Substitutions in a minibinder against a Spy/CpxP family chaperone

The target is a Spy/CpxP family protein refolding chaperone from Hyphomicrobiales, possibly a single domain of it: MTRRFPAAAILSFALLAGAHADAQTAQTTAAGGRGARMIERLCGAMKPAQAWGRYAERLTDRLNLDQKQKDLLRAWQEARVKAREDSRTAQCSPKPDLATFKGRLDWRQKRLEAQLASFKATRAPLEAFYAGLSDQQKASWDAFRERRGDRRRYRRGD

The starting design is a 68-residue minibinder: PYDFPPEALKRYMREYMAALGISPAAAEEVIDEVEDEAEDEAEDRGEPITREEFEELFYFYLDFPPEV

Predicted starting complex, target first:
Amino acid sequence: MTRRFPAAAILSFALLAGAHADAQTAQTTAAGGRGARMIERLCGAMKPAQAWGRYAERLTDRLNLDQKQKDLLRAWQEARVKAREDSRTAQCSPKPDLATFKGRLDWRQKRLEAQLASFKATRAPLEAFYAGLSDQQKASWDAFRERRGDRRRYRRGD
Amino acid sequence: PYDFPPEALKRYMREYMAALGISPAAAEEVIDEVEDEAEDEAEDRGEPITREEFEELFYFYLDFPPEV
Repeated sequence: MTRRFPAAAILSFALLAGAHADAQTAQTTAAGGRGARMIERLCGAMKPAQAWGRYAERLTDRLNLDQKQKDLLRAWQEARVKAREDSRTAQCSPKPDLATFKGRLDWRQKRLEAQLASFKATRAPLEAFYAGLSDQQKASWDAFRERRGDRRRYRRGD
Repeated sequence: PYDFPPEALKRYMREYMAALGISPAAAEEVIDEVEDEAEDEAEDRGEPITREEFEELFYFYLDFPPEV
């Protein structure tokens, strides 16, 4: 049970460690051209994610969720959407200036802060959703994640 | 599960994320999550994932933390 939740959390911690290692190299090579266009795209418009509906629908069907469990899933997905909107606002008001060294540092700091804030804001709804699952549903969740892990290993040639 | 060659697009996505200051480890997690969702969707609907759908998933997971 805990292995499946901590796997995502463990990857989030690896993100933070990796970001520290790469910061100055990426700043030197990302001198503004591609980065500036990418920031404009990231900050311009948030595409409504059809994936939210499809993900919720798939999870509902695969786990045979009852109505209370679907309400918990909805609360979690709503928290994720809000966290994304807050993160974009925090990172894009003001938009970072990737043409300057300070602007690149400011961007990296804001992105790390936004990721942590998103995790903090979405953790409780996720834990509530998972806690609302039966033992059989938790086992099914684990099996789906194991199958995803098997497919990842196959894609990588492991 | 794809109607396009995904390796070239994934290479572009890695370069895109590196330009945004995302570590290689974080970038691989984003790509893994995109591929997981794409393969689930292709299996569920019985049709391959298009390049446009893959890109939509990428921008979705780029902006949202991976799910557990």

The site is largely helical and rich in arginine. The binder's first helix lies against target M38 and W107. Its acidic second helix faces target R54, R58, R62 and the stretch from R147 to R156, while its third helix and tail reach target A51, W52, W76 and L126. All structures here are modeled, and every binding effect is a prediction drawn from them, not a measurement. Each trial substitutes binder residues in the reference, the best design so far.

Trial 1 makes A19→L in the first helix, where alanine rests on target M38. Carrying A19→L, the binder is predicted to attach about as firmly as before. The pose shifts, leucine meets target R34 instead, and binder Y59 loses its hydrogen bond to target R41. The larger side chain seems only to trade contacts, and it is not retained.

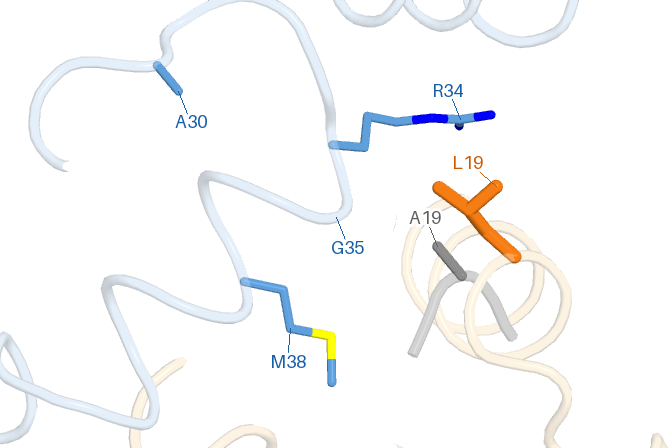
A19→L near target R34 and M38, with the old side chain gray, the new one orange and target residues blue. The close-ups each come from a single predicted structure, whose polar contacts are dashed; a bond that most other predictions lack is treated as absent in the text.

Trial 2 shortens a second-helix acid with E35→D. The glutamate lies against target R155 and forms a salt bridge with it. The prediction for E35→D is essentially no change. Aspartate keeps that pairing, although binder D32 loses its bridge to target R152 as the pose moves. Either acid apparently serves, and the reference stands.

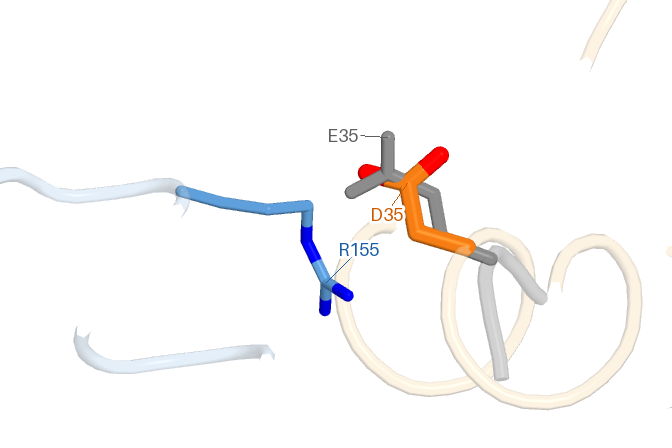
E35→D beside target R155.

Trial 3 combines S23→A in a loop, Y61→E and L62→E in the third helix, and V68→A at the C-terminus. The first three original residues only graze target D22, R80 and R111, respectively. V68 contacts target L126 and hydrogen-bonds to target R145 through the backbone. The set is expected to weaken binding and is dropped. The variant has no reliable placement on the target, and no single substitution can be blamed.

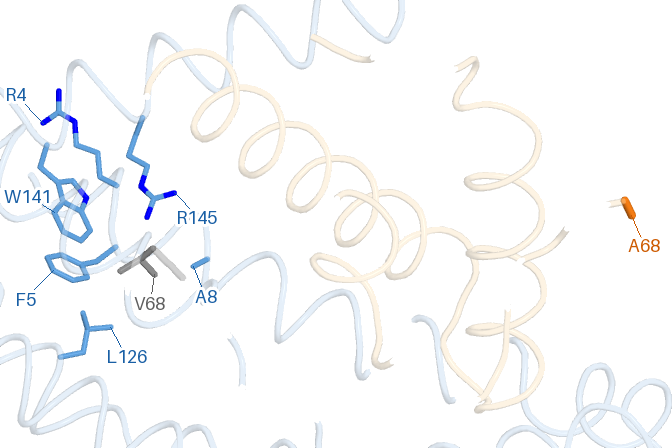
V68→A near target L126, W141 and R145, with the variant overlaid on the reference pose.

Trial 4 makes D32→Q in the second helix, where aspartate bridges to target R152, R155 and R156. Overall, the D32→Q variant is predicted to bind much like the reference, which stays. In a shifted pose, glutamine lies against target R152 and hydrogen-bonds to it. A neutral polar group appears sufficient here, perhaps because neighboring acids remain.

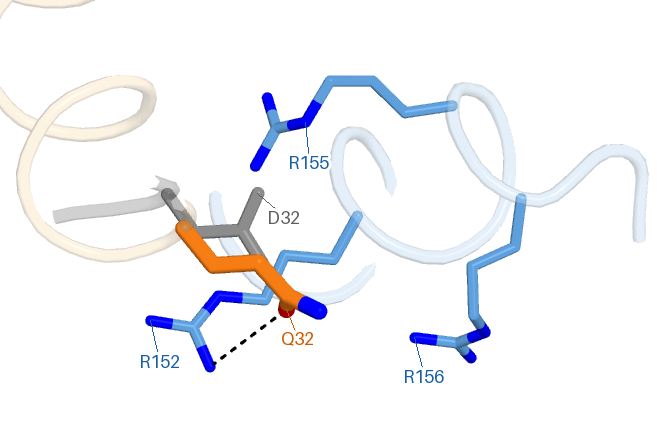
D32→Q with target R152, R155 and R156.

Trial 5 combines E33→I, D36→P, F60→Y and V68→G. The second-helix acids E33 and D36 both engage target R148 and R152, and D36 also pairs with R155. F60, in the third helix, sits on target A51 and W52, and V68 on target L126. When these enter the reference, predicted binding is greatly weakened, and they are discarded. No dependable pose emerges. Lost charge and a helix-disrupting proline are plausible causes, but the trial cannot separate them from the other changes.

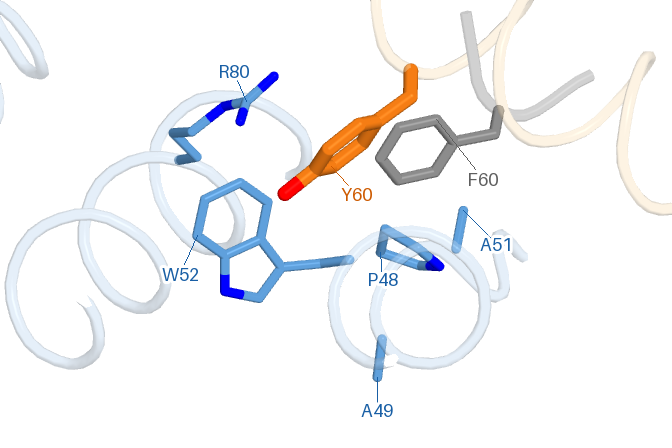
F60→Y near target A51, W52 and R80.

Trial 6 makes E67→H in the tail, where glutamate lies on target W76 and pairs with target R80. Its predicted effect is to strengthen binding, and the variant becomes the reference. The pose shifts, and histidine only brushes target R145. These contacts do not explain the gain.

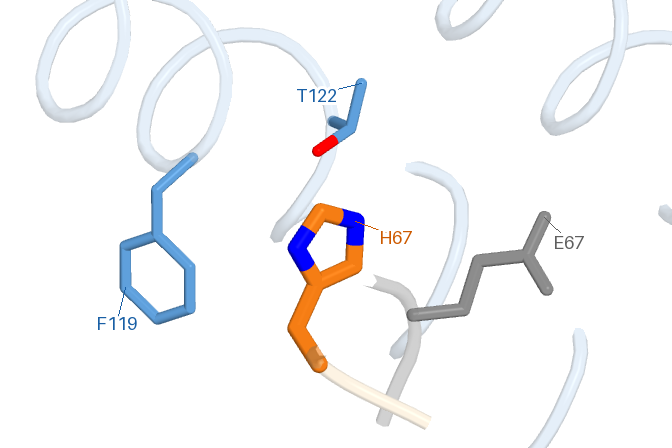
E67→H near target F119 and T122, with the earlier binder overlaid on the variant's pose.

Trial 7 makes D36→Y. The aspartate lies against target R148 and R152 and bridges to R152 and R155. With D36→Y, the binder is expected to attach far less firmly, so D36 stays. The variant cannot be placed with confidence. A bulky, neutral ring probably suits this arginine cluster poorly compared with a compact acid.

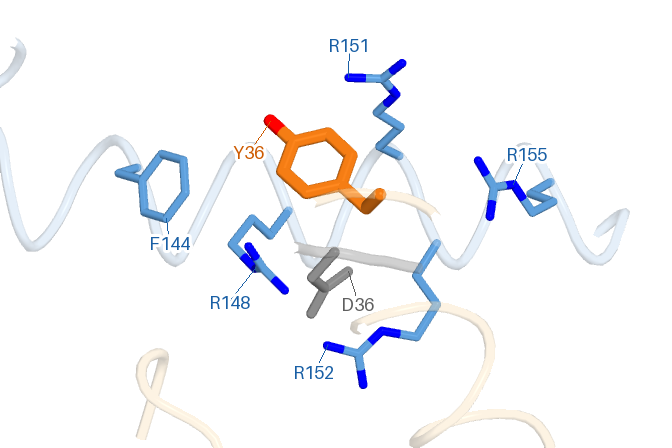
D36→Y among target R148, R151, R152 and R155.

Trial 8 makes A18→I at a first-helix position with no consistent target contact. The likely result is unchanged binding, and the substitution is not kept. Isoleucine finds no steady partner either. As the pose shifts, binder E29 gains a bridge to target R152 and D44 loses one to target R58, changes that may offset each other.

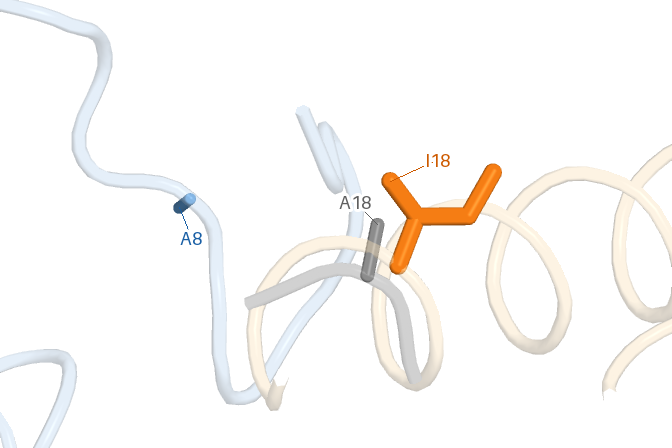
A18→I near target A8.

Trial 9 makes Y59→D in the third helix. The tyrosine leans on target R41 and has a backbone hydrogen bond to target R84. Y59→D is expected to strengthen binding and joins E67→H in the reference. Aspartate bridges to target R84 and R88, and the shifted pose brings binder Y16 against target R41. An acid probably complements these basic surroundings better than tyrosine.

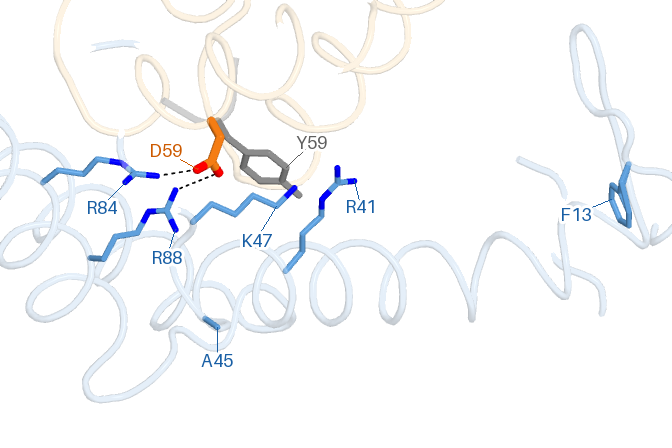
Y59→D with target R41, K47, R84 and R88.

Trial 10 makes E37→W in the second helix, where glutamate touches target Y55 and bridges to target R58 and R148. On balance, the E37→W variant is predicted to bind much more weakly, and it is set aside. Tryptophan keeps the Y55 contact but cannot form the bridges. The pose also moves, with binder D59 exchanging target R84 for R41 and K47. The lost charge pairing at position 37 is the likeliest cause.

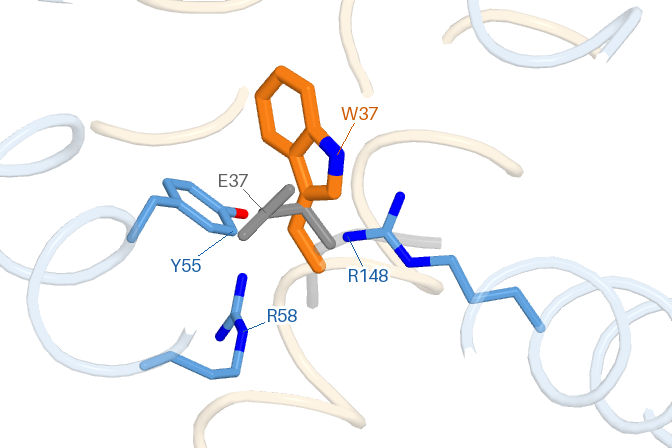
E37→W with target Y55, R58 and R148.

Trial 11 combines Y16→D, F60→M, F64→G and V68→L. Y16, in the first helix, lies on target M38 and R41. F60 covers target A49, A51, W52, R80 and R84, and the tail residue F64 touches target R80, R84 and S118. V68 has no steady contact in this reference. With these introduced, predicted binding improves greatly, and all four are carried forward.

In the new pose, D16 pairs with target R37 while still touching M38. M60 lies on target A51, W52 and Y55, and G64 forms a backbone hydrogen bond with target R80. L68 settles among target L59, W76, L126, F129, Y130 and W141, with a backbone hydrogen bond to W141. Filling this hydrophobic pocket is a plausible source of the gain, but the trial isolates no single substitution.

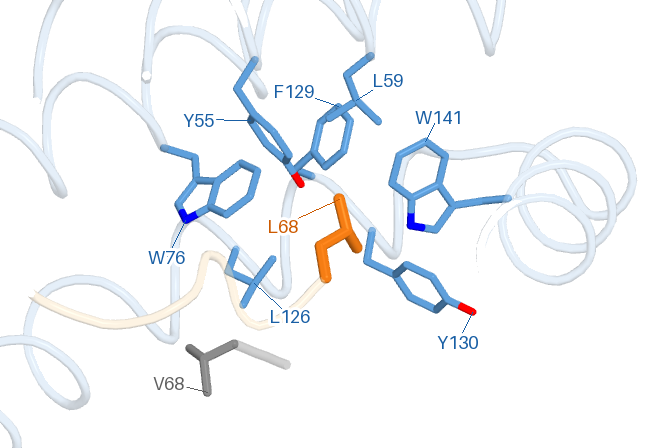
V68→L among target L59, W76, L126, F129, Y130 and W141, with the earlier binder overlaid on the variant's pose.

Trial 12 combines D16→Y, E39→D, D59→Y and L68→V. D16 pairs with target R37, and the second-helix E39 with target R151 and R155. D59 now bridges to target R41 and contacts M46, K47 and P48, while L68 occupies the pocket. The predicted effect is a large reduction in binding, and the reference is unchanged. Y16 and Y59 give up the bridges at their positions, D39 bridges only to target R155, and V68 leaves the pocket, making just a backbone hydrogen bond to target R145. Any of these losses could contribute.

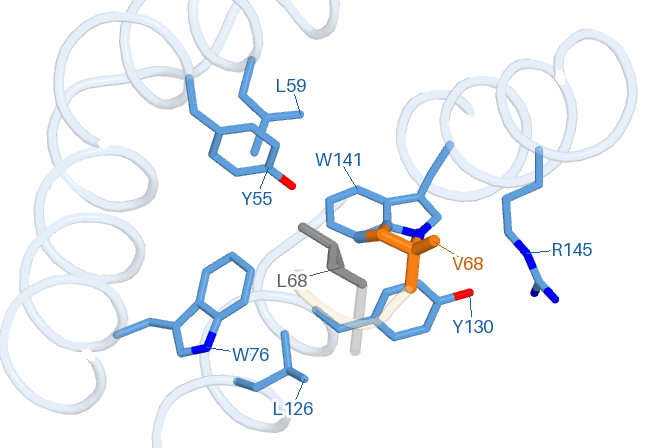
L68→V near target W76, L126, W141 and R145.

Trial 13 makes L20→V in the first helix. Leucine sits against target M38, L42 and W107, with a backbone hydrogen bond to W107. Carrying L20→V, the binder is predicted to attach less firmly, so leucine stays. Valine keeps the hydrogen bond and the M38 contact, but packs against target I39 and L98 instead of L42 and W107. Its shorter, branched side chain probably fits this patch less well.

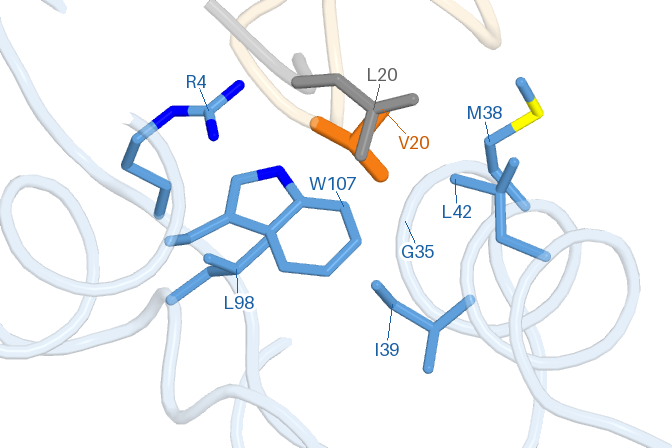
L20→V with target M38, I39, L42, L98 and W107.

Trial 14 reverses a charge with E39→R, where glutamate lies along target R151 and R155 and pairs with both. The prediction for E39→R is much worse binding, and it is not adopted. The bridges vanish, and both R39 and binder K10 sit close to target R155. Repulsion in place of attraction is the probable reason.

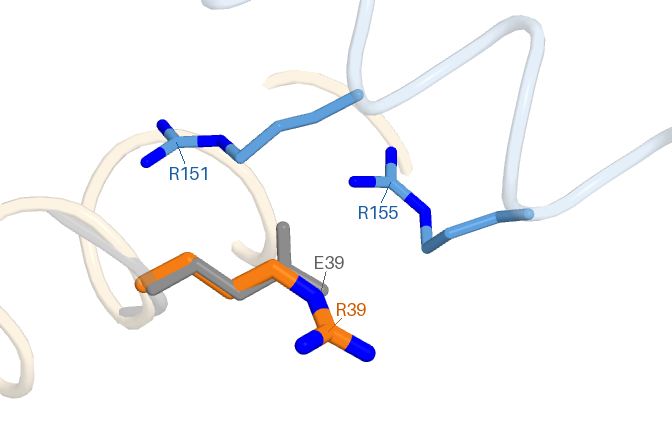
E39→R beside target R151 and R155.

Trial 15 makes L20→E, replacing the leucine that contacts target M38, L42 and W107. L20→E is expected to weaken binding and is dropped. Glutamate still touches target M38, hydrogen-bonds to W107 and gains a bridge to R111. Like valine, however, it loses the packing against target L42 and W107, which the polar contacts apparently cannot replace.

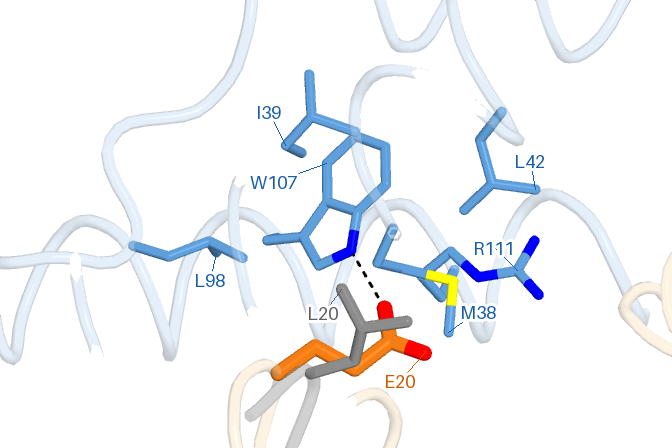
L20→E with target M38, L42, W107 and R111.

Trial 16 makes E33→D in the second helix, where glutamate now makes only marginal contact with target R152. Overall, the E33→D variant is predicted to bind more weakly, and E33 stays. Aspartate gains a bridge to target R152, so the local contacts do not explain the decline. Distant losses may matter, since binder H67 separates from target F119 and L68 from target W76.

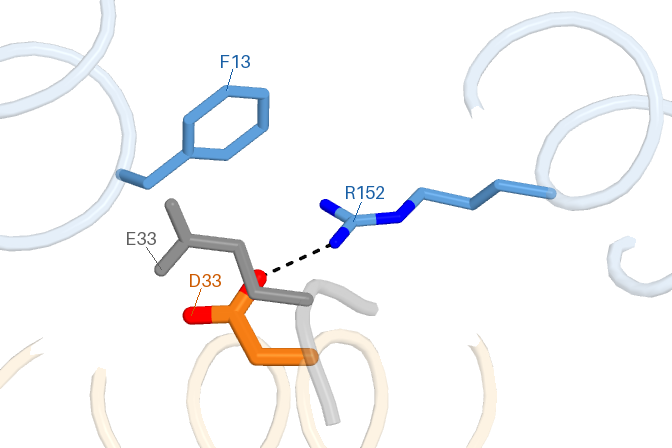
E33→D near target R152.

Trial 17 makes M60→F, where methionine lies on target A51, W52 and Y55. When phenylalanine returns to this position, predicted binding is greatly weakened, and M60 is kept. The ring contacts target W52 and R80 but misses A51 and Y55, and binder E37 and E41 no longer pack against target R58. This isolates position 60 as important in the present background, probably because flexible methionine fits where a rigid ring does not.

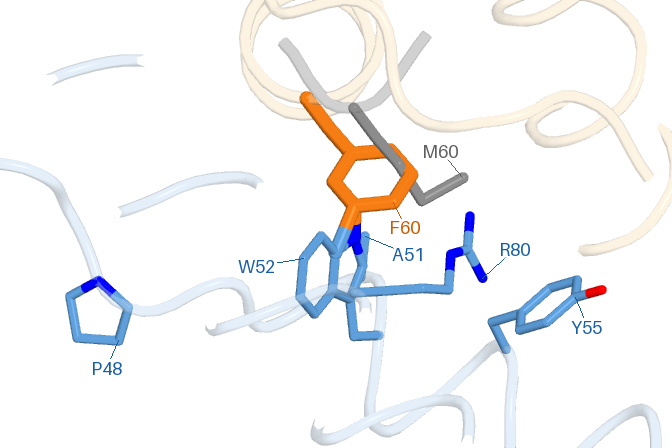
M60→F with target A51, W52, Y55 and R80.

The best design is the trial 11 variant, which carries Y16→D, Y59→D, F60→M, F64→G, E67→H and V68→L. Its interface is modeled with confidence, and it is predicted to bind far better than the starting design.

Its sequence is: PYDFPPEALKRYMREDMAALGISPAAAEEVIDEVEDEAEDEAEDRGEPITREEFEELFDMYLDGPPHL

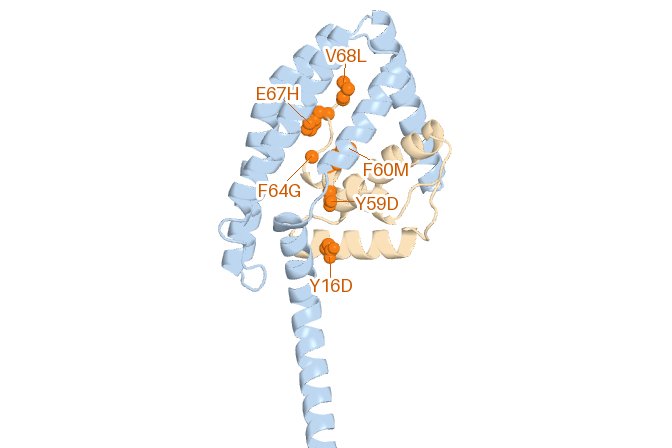
The final complex, with the target pale blue, the binder pale orange and side chains that differ from the start shown as orange spheres.

Against this target, the predictions favor an acidic helix flanked by well-fitted hydrophobic side chains. Binder D36, E37 and E39 are best kept acidic to meet target R58, R148, R151, R152 and R155. Binder D40, E41, E43 and D44 extend that face but were not varied. Position 35 accepts either acid, and position 32 tolerates glutamine. Aspartate is favored over tyrosine at 59, and histidine over glutamate at 67, the latter for unclear reasons.

Among the hydrophobic contacts, the predictions favor leucine at binder position 20, against target M38, L42 and W107, and methionine at 60, against target A51, W52 and Y55. Leucine at 68 fills the pocket around target W76, L126 and W141, although it, D16 and G64 are supported only as part of combined substitutions. The predictions argue against positive charge at 39, aromatic residues at 36 or 37, phenylalanine at 60, valine or glutamate at 20, and aspartate at 33. Enlarging the alanines at 18 or 19 brings no predicted benefit, and an added salt bridge does not by itself signal a better design.